User: The target is an oxidoreductase, possibly one domain of it: MPEIKIAEELSGQHIGREIQFPWKFPRSAVEANVWGELREVHHDAGDEIVVWLASLSEDMGGEKSEFVVRRGTKVTVV

The starting antibody Fv, numbered sequentially along each chain: VH: EVQLVESGGGLVQPKGSLKLSCAASGFTFSDYFMNWVRQAPGKGLEWVARILPKANGYATYYADSVKDRFTISRDDSQSMLYLQMNNLKTEDTAMYYCVRTGLGSKFVSIPIDEHYWGQGTLVTVSA VL: DIQMTQSTSSLSASLGDRVTISCRASQDIVDFLNWYQQKPDGTVKVLIYYASKLASGVPSRFSGSGSGTDYSLTISNLEQEDIATYFCQQDLGHRPTFGGGTKLEIK

This is the structural model for those sequences.
């Protein structure tokens, strides 16, 4: 069953897991489902968490993409 | 215009086999998650199986009720979705729908998009 | 699997009414919730996706709302063509499931 976490709960235990979350691009307002393998997560004292995801596609060679999410953002560990 | 046309339904005896087809047009078939959904007479909708695009390794998922008996597959060059059904049971009697759901992607972000349904093909499993 | 419950299996209303159909998930589904209309002839189409987005060609009298585990479909100004069975469906992860359906009749 999919597990729902909030972004600040992501840790080293979730590295390598498939995660998903809804995303809205700031300028275009395009709504998307972000779907990838968690490669890095950065926490600090602020209210933003930085996640780096790699595509689950074998075509992309493991290249990471960065997403900056706020505390409380729901993330699904698949 | 998106079109999904199912075929291959019919009457079959228990423990028999049947292969369903779905011809897709009006979109880039190879980019989408594809599914089979069924509806027993007078009952609700039940998801059966899903297959992901080549970019996602053609990963497959099955409902527990059909696992190990049904096989979903696709032929991207012909824009065809298939469902091979083996060891059929009377409870498999249903209208079977081909359903396009999610866009697969080489990238991590995928636009949220609406689902499309075919008209269905009837499978009757009866002694 | 995630269980989807539509507590009302049948609903009767008058033309012009506003009708609300409810759907509850056994866990948070993060707005990955669709509403489908199945006409009496068996044809199925999506009305609402991602909890609240109106699908192409669907009249604006249809709307979706809710979050977490609780979702609703609202039909305003009910018309004769709205006679159908309405299903909610979650698509979180890789194993979608449907509610049991709500049959809408016009009295």
């Amino acid at each position: 069953m999919p597990e729902i976490k909030i972004a600040e709960e992501l840790s080293g235990q979730h590295i390598g897991r498939e995660i998903q979350f809804p995303w809205k691009f700031p300028r275009s307002a395009v709504e998307a489902n972000v779907w990838g393998e968690l490669r890095e997560v950065h926490h600090d004292a602020g209210d933003e968490i930085v996640v780096w995801l790699a595509s689950l596609s074998e075509d992309m060679g493991g290249e990471k993409s960065e997403f900056v999410v706020r505390r409380g953002t729901k993330v699904t560990v698949v | 215009e998106v079109q999904l046309v199912e075929s291959g339904g019919g009457l079959v005896q228990p423990k028999g086999s049947l292969k369903l087809s779905c011809a897709a047009s009006g979109f880039t078939f190879s980019d989408y998650f594809m599914n089979w959904v069924r509806q027993a007479p007078g009952k609700g909708l039940e998801w059966v199986a899903r297959i992901l695009p080549k970019a996602n390794g053609y990963a497959t998922y099955y409902a527990d009720s059909v696992k190990d008996r049904f096989t979903i597959s696709r032929d991207d060059s012909q824009s065809m979705l298939y469902l091979q059904m083996n060891n059929l049971k009377t409870e498999d009697t249903a209208m079977y729908y081909c359903v396009r759901t999610g866009l697969g992607s080489k990238f991590v972000s995928i636009p949220i998009d609406e689902h499309y349904w075919g008209q269905g093909t009837l499978v009757t499993v009866s002694a | 699997d995630i269980q989807m419950t539509q507590s009302t299996s049948s609903l009767s209303a008058s033309l012009g009414d506003r009708v609300t159909i409810s759907c509850r998930a056994s866990q948070d589904i993060v707005d990955f919730l669709n509403w489908y209309q199945q006409k009496p002839d068996g044809t199925v189409k999506v009305l609402i996706y991602y909890a609240s987005k109106l699908a192409s060609g669907v009249p604006s009298r249809f709307s979706g709302s809710g979050s977490g585990t609780d979702y609703s479909l609202t039909i305003s100004n009910l018309e004769q063509e709205d006679i159908a069975t309405y299903f909610c469906q979650q698509d979180l992860g890789h194993r979608p499931t449907f509610g049991g359906g709500t049959k809408l009749e016009i009295k």

Advisor: All structures here are predicted, and the binding outcomes are computed from them rather than measured.

User: Suppose light-chain Phe32→Gln were present. Would this antibody become a poorer binder?

Advisor: No, it is predicted to be a better one. In CDR-L1, phenylalanine only rests against target Asn33, whereas glutamine hydrogen-bonds to it, which probably suits that polar amide better. Light-chain Tyr50 and His94 also gain packing against target Glu31 and Glu18, respectively. This candidate becomes the best design so far.

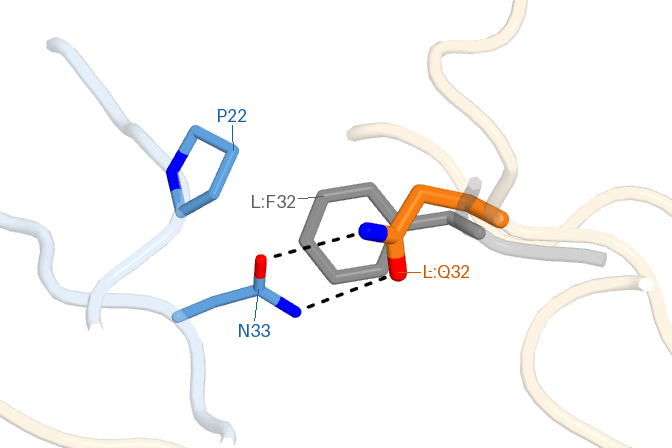
Light-chain Phe32→Gln beside target Pro22 and Asn33, with the old side chain gray, the new one orange and target residues blue. Here and below, any dashes link polar atoms that lie close in one sampled model; only those that persist from model to model count as bonds in the text.

User: Building on that, how does heavy-chain Val108→Ser alter recognition?

Advisor: Predicted recognition worsens. This CDR-H3 residue trades contact with target Phe25 for Val34, and light-chain Tyr50 leaves target Glu31. A small polar side chain seems ill-suited to these hydrophobic neighbours, so valine stays.

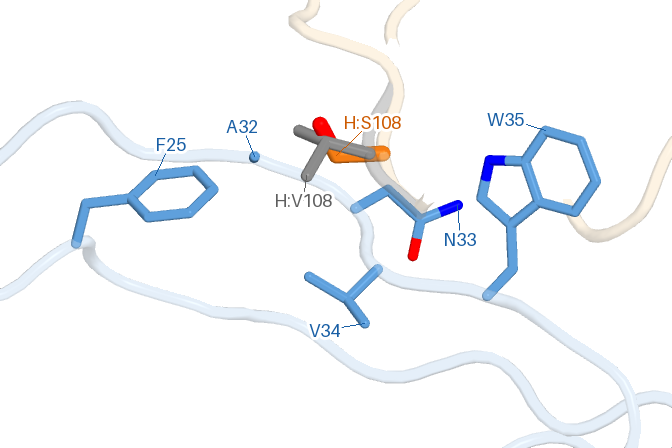
Heavy-chain Val108→Ser near target Phe25 and Val34.

User: Does light-chain Gln32→Asn weaken the interaction?

Advisor: No, the modelled interaction is essentially unaffected. The shorter amide still hydrogen-bonds to target Asn33, suggesting that the bond matters more than the length. Glutamine is retained.

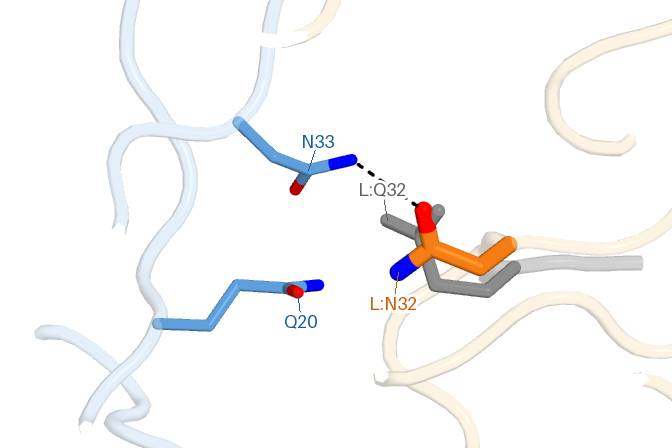
Light-chain Gln32→Asn with target Gln20 and Asn33.

User: Does light-chain His94→Ile confer improved recognition?

Advisor: No, recognition is expected to worsen, so histidine stays. From CDR-L3, it hydrogen-bonds to target Glu18 and lies against Glu18 and Trp35. An isoleucine side chain cannot form that bond, but its placement is too uncertain to say what it touches.

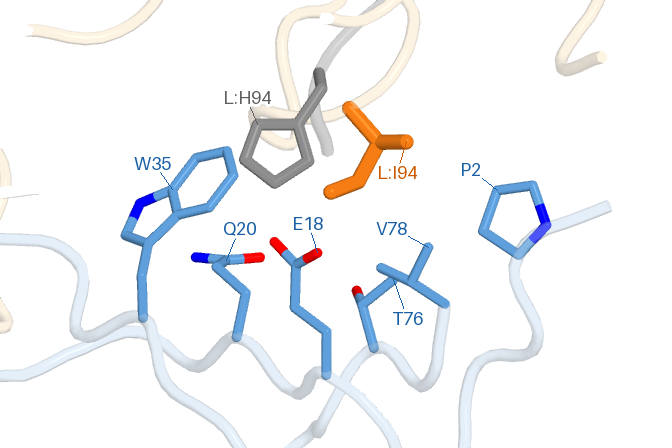
Light-chain His94→Ile near target Glu18, Gln20 and Trp35.

User: Do heavy-chain Asn56→Arg, Gly57→Asp and Val108→Phe together leave affinity intact?

Advisor: No, predicted affinity actually increases, and all three are carried forward. In CDR-H2, Arg56 lies against target Trp35 as asparagine does, while Asp57 settles against target Ser57, which glycine only grazes. Phe108 reaches beyond target Phe25 to Trp23, Val34 and Phe67. Filling that hydrophobic patch plausibly helps, but this candidate cannot separate the edits' contributions.

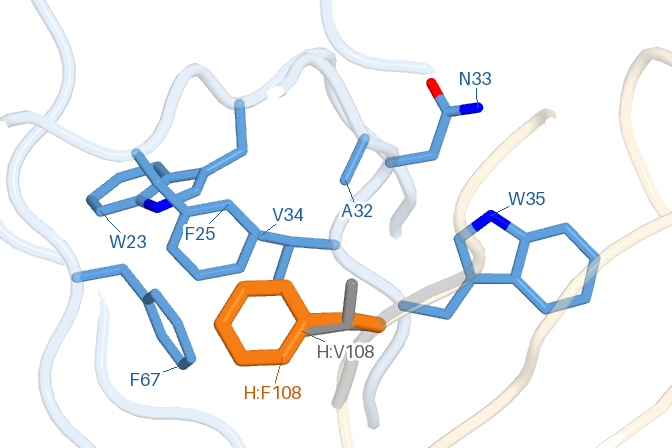
Heavy-chain Val108→Phe among target Trp23, Phe25, Val34 and Phe67.

User: Is binding lower or higher after light-chain Asp28→Tyr?

Advisor: Far lower, in the prediction. The CDR-L1 aspartate forms a salt bridge with target Lys74, whereas neutral tyrosine loses that partner and merely brushes target Ile4. New contact between heavy-chain Ile110 and target Val30 apparently cannot replace the charge pair. Aspartate stays.

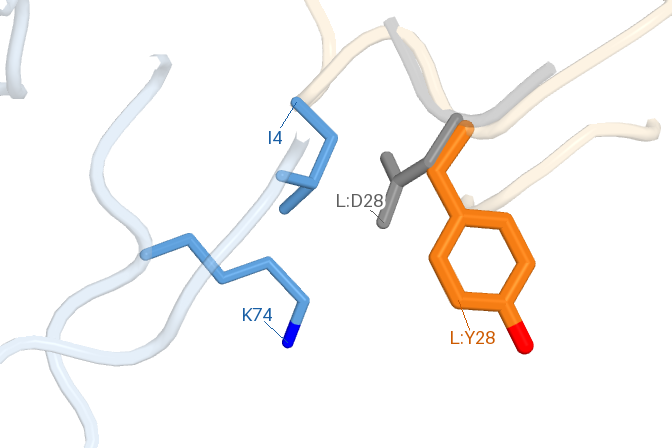
Light-chain Asp28→Tyr with target Ile4 and Lys74.

User: Suppose light-chain Gln27→Arg were present. Would the antibody be a poorer binder?

Advisor: Yes, it is predicted to be much poorer, so the edit is dropped. Both CDR-L1 residues hydrogen-bond to the backbone of target Pro2, and arginine adds contact with target Met1. The heavy-chain Phe108 backbone gains a bond to target Trp35, while light-chain Tyr50 loses target Glu31. These mixed changes do not explain so large a fall.

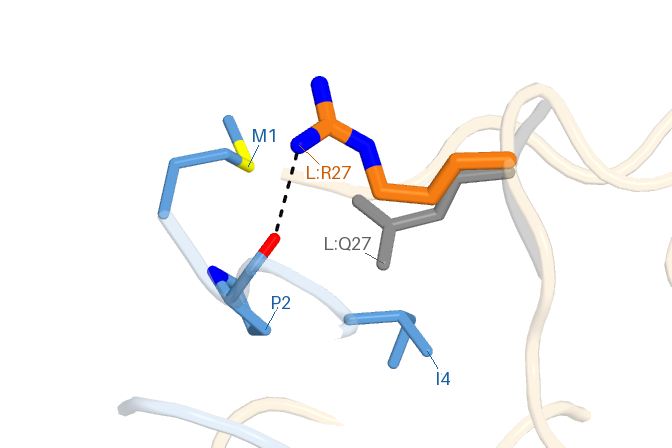
Light-chain Gln27→Arg beside target Met1, Pro2 and Ile4.

User: How does heavy-chain Phe108→Ile alter recognition?

Advisor: Computed recognition worsens. Isoleucine keeps target Phe25 but loses Trp23, Val34 and Phe67, suggesting that a compact, branched side chain cannot span the patch. Phenylalanine remains.

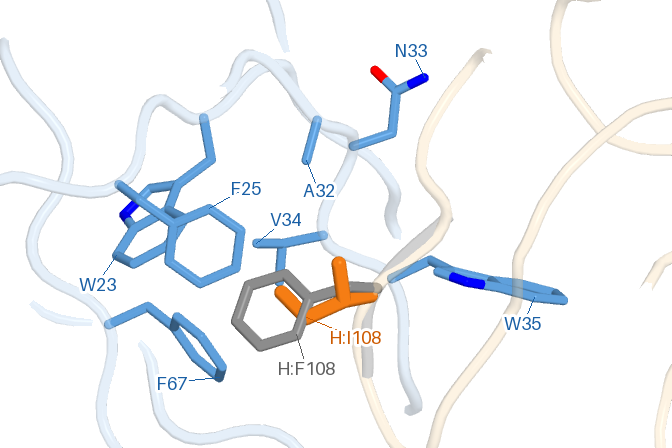
Heavy-chain Phe108→Ile among target Trp23, Phe25, Val34 and Phe67.

User: Does heavy-chain Asp57→Leu weaken the interaction?

Advisor: Yes, it weakens the predicted interaction. Leucine touches target Glu58 as well as Ser57, but a nonpolar side chain is probably a poor match for this polar loop. Aspartate is kept.

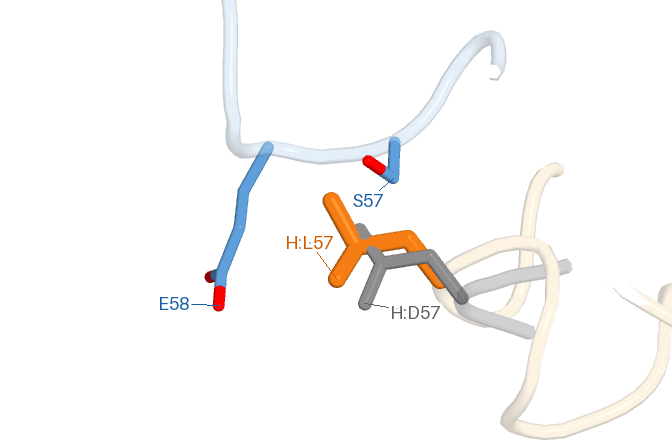
Heavy-chain Asp57→Leu beside target Ser57 and Glu58.

User: Does light-chain Gly93→Glu improve recognition?

Advisor: No, modelled recognition worsens sharply. The backbone of this CDR-L3 glycine hydrogen-bonds to target Gln20, while glutamate loses that bond and leans on target Pro2. The loop may need glycine's small size or flexibility, and the edit is discarded.

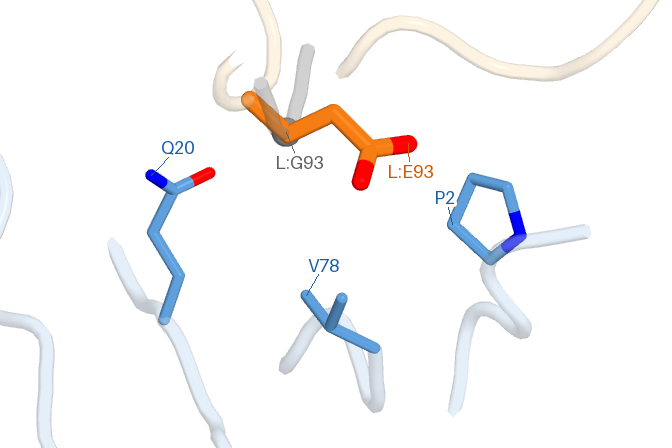
Light-chain Gly93→Glu near target Pro2, Gln20 and Val78.

User: Does light-chain His94→Tyr leave affinity intact?

Advisor: No, predicted affinity actually rises greatly, making this candidate the best design so far. Tyrosine preserves the contacts with target Glu18 and Trp35, and adds a hydrogen bond to target Gln20 and packing against Val78. Its longer, hydroxyl-tipped side chain seems to serve polar and nonpolar neighbours at once, although light-chain Gly93 gives up its own bond to target Gln20. Elsewhere, heavy-chain Arg56 reaches target Leu56, and heavy-chain Asp57 hydrogen-bonds to target Ser57 and the Glu58 backbone.

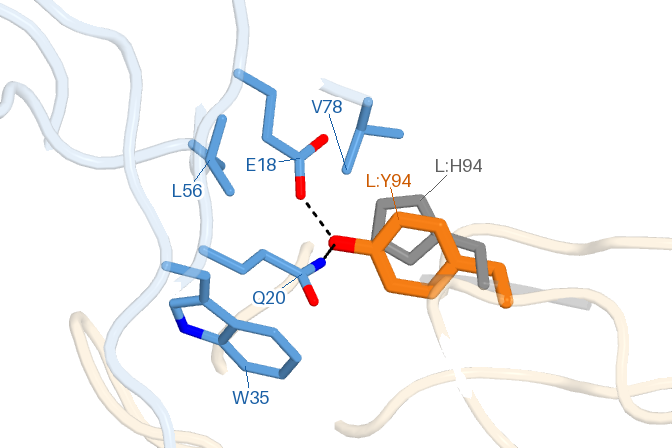
Light-chain His94→Tyr among target Glu18, Gln20, Trp35 and Val78.

User: Is binding lower or higher after heavy-chain Asp57→His?

Advisor: Lower, as modelled. Histidine removes a negative charge near target Glu58 and Asp59, but replaces aspartate's hydrogen bonds with one to the backbone of target Ser57. That exchange seems costly, even though heavy-chain Arg56 gains a salt bridge with target Glu18 and light-chain Leu92 meets target Ile4. Aspartate stays.

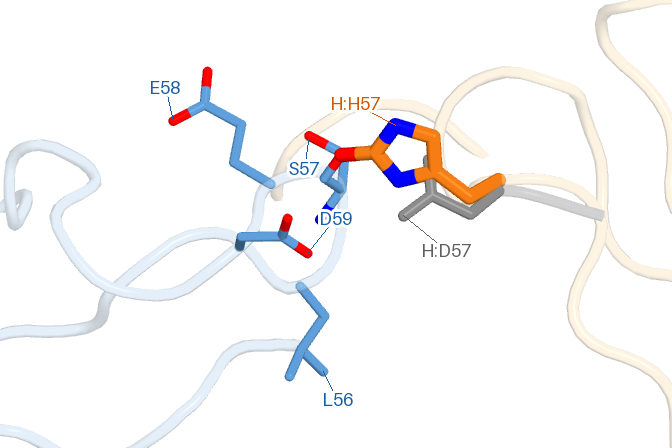
Heavy-chain Asp57→His beside target Ser57, Glu58 and Asp59.

User: Suppose heavy-chain Phe33→Leu were present. Would binding be poorer?

Advisor: No, it is expected to be about as good as before. In CDR-H1, phenylalanine rests on target Trp35, which leucine hardly reaches, and heavy-chain Asp57 loses its bond to target Ser57 while moving away from target Asp59. The ring contact appears dispensable, but the best design so far keeps phenylalanine.

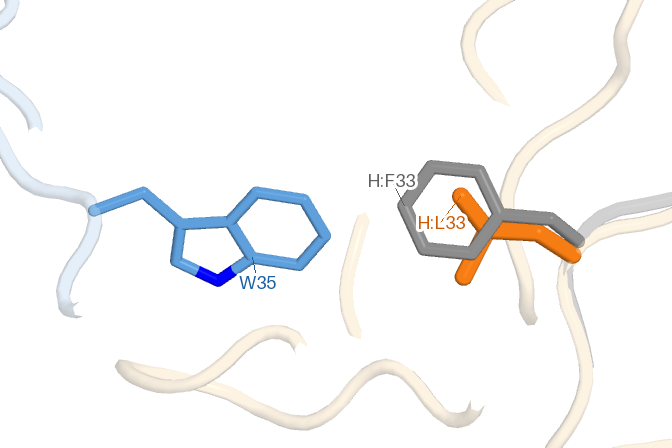
Heavy-chain Phe33→Leu next to target Trp35.

User: How does heavy-chain Phe107→Gln alter recognition?

Advisor: Predicted recognition becomes far worse. This CDR-H3 ring lies across target Leu53, Ala54, Ser55, Ser65 and Phe67. Glutamine keeps the backbone pairing with target Trp35 and hydrogen-bonds to target Ser65 and the Leu53 backbone, but loses the packing. Contacts shift elsewhere too, including a new salt bridge from heavy-chain Lys106 to target Asp59. Polar gains apparently cannot replace a buried ring, and phenylalanine remains.

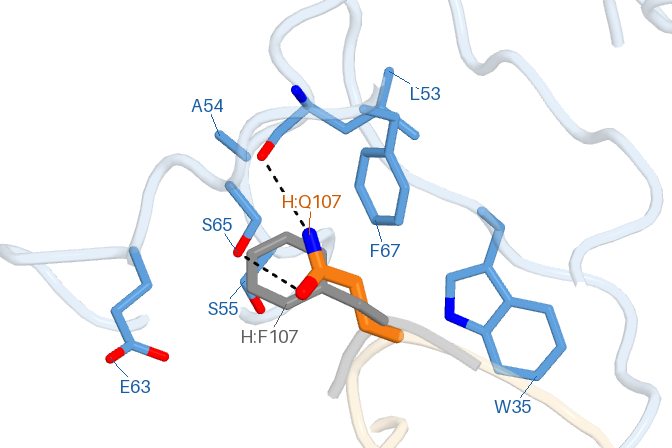
Heavy-chain Phe107→Gln among target Trp35, Leu53, Ser65 and Phe67.

User: Does heavy-chain Phe33→His weaken the interaction?

Advisor: Yes, the computed interaction weakens, and the edit is set aside. Both rings touch target Trp35, so the contacts do not explain it. Since leucine is tolerated, hydrophobic character may matter more here than aromaticity.

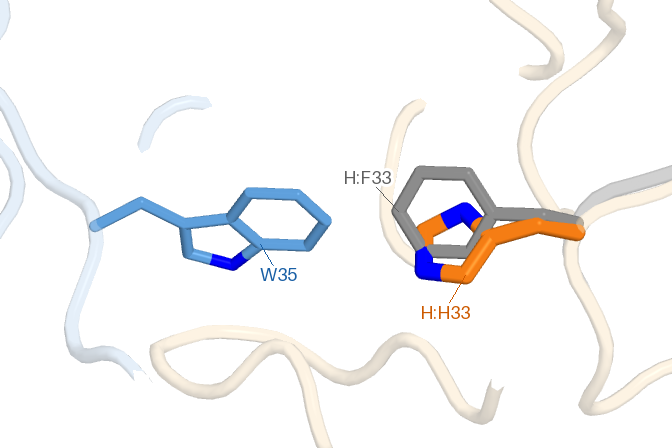
Heavy-chain Phe33→His next to target Trp35.

User: Do heavy-chain Phe107→Leu, Phe108→Trp and Ser109→Thr together improve recognition?

Advisor: No, predicted recognition worsens greatly, and none is kept. Leu107 loses target Ser65, Trp108 retains only target Phe25, and Thr109 loses serine's packing against target Trp35. Backbone pairing with target Asn33 and Trp35 survives, while CDR-H2 contacts rearrange. Poorer side-chain fit is a likely cause, but no single edit can be blamed.

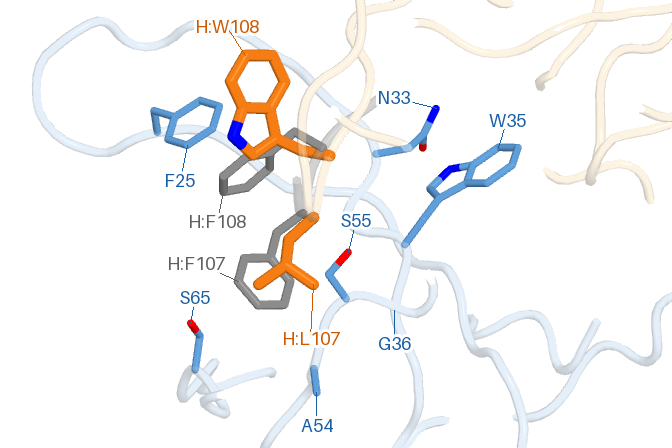
Heavy-chain Phe107→Leu and Phe108→Trp near target Phe25, Trp35 and Ser65.

User: Does heavy-chain Ser105→Ala leave affinity intact?

Advisor: Yes, predicted affinity is intact. This CDR-H3 position hydrogen-bonds to target Trp35 through its backbone with either residue, so the hydroxyl seems unnecessary. With nothing gained, serine stays.

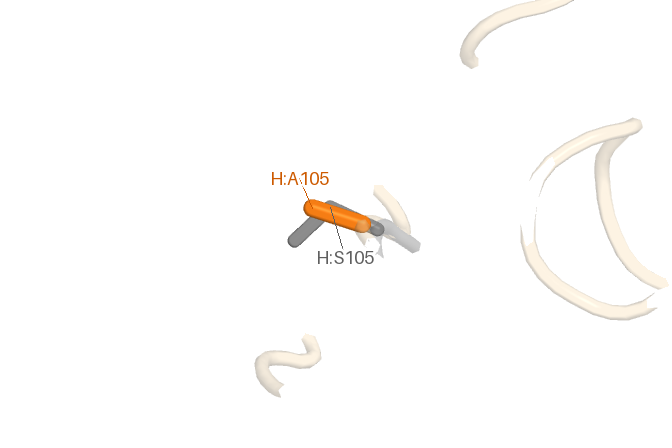
Heavy-chain Ser105→Ala, with no target residue close enough to be drawn.

User: Is binding lower or higher after heavy-chain Phe108→Met?

Advisor: Much lower, by prediction, so phenylalanine is retained. Methionine still reaches target Trp23, Phe25 and Val34, but misses Phe67. A rigid ring may fit this aromatic patch better than a flexible chain, though contacts alone do not explain why the loss is larger than with isoleucine.

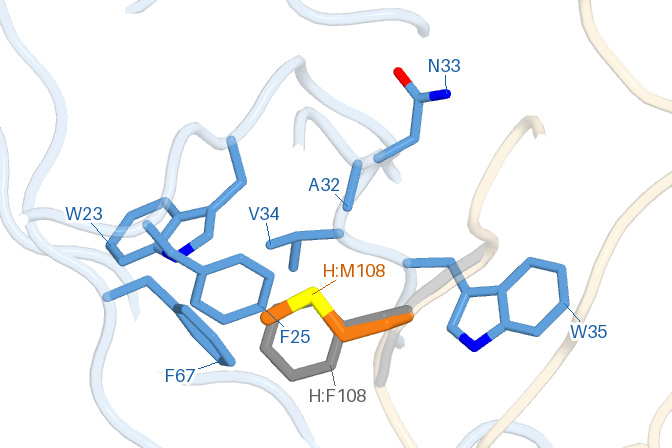
Heavy-chain Phe108→Met among target Trp23, Phe25, Val34 and Phe67.

User: Which design is best overall?

Advisor: The one combining light-chain Phe32→Gln and His94→Tyr with heavy-chain Asn56→Arg, Gly57→Asp and Val108→Phe. It is predicted to bind far better than the start, with a confidently modelled interface.

Its sequence: VH: EVQLVESGGGLVQPKGSLKLSCAASGFTFSDYFMNWVRQAPGKGLEWVARILPKARDYATYYADSVKDRFTISRDDSQSMLYLQMNNLKTEDTAMYYCVRTGLGSKFFSIPIDEHYWGQGTLVTVSA VL: DIQMTQSTSSLSASLGDRVTISCRASQDIVDQLNWYQQKPDGTVKVLIYYASKLASGVPSRFSGSGSGTDYSLTISNLEQEDIATYFCQQDLGYRPTFGGGTKLEIK

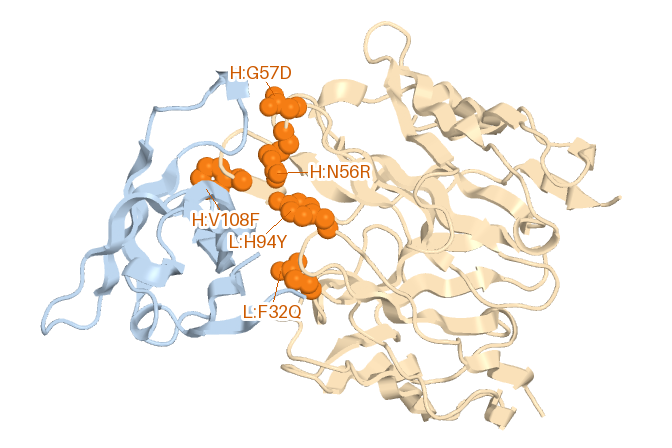
The final complex, with the target pale blue, the antibody pale orange and side chains that differ from the start as orange spheres.

User: What does this target want from a binder?

Advisor: The predictions favor a CDR-H3 whose backbone pairs with the target strand at Asn33 and Trp35, with phenylalanines at heavy-chain 107 and 108 covering the surface around target Leu53, Phe25 and Phe67. They also favor tyrosine at light-chain 94 for target Glu18 and Gln20, aspartate at light-chain 28 for target Lys74, an amide at light-chain 32 for target Asn33, and aspartate at heavy-chain 57 for the target's Ser57 loop.

Heavy-chain 33 accepts phenylalanine or leucine, and heavy-chain 105 serine or alanine. The predictions argue against replacing either CDR-H3 phenylalanine or breaking the salt bridge to target Lys74, and against arginine at light-chain 27, glutamate at light-chain 93 or histidine at heavy-chain 33.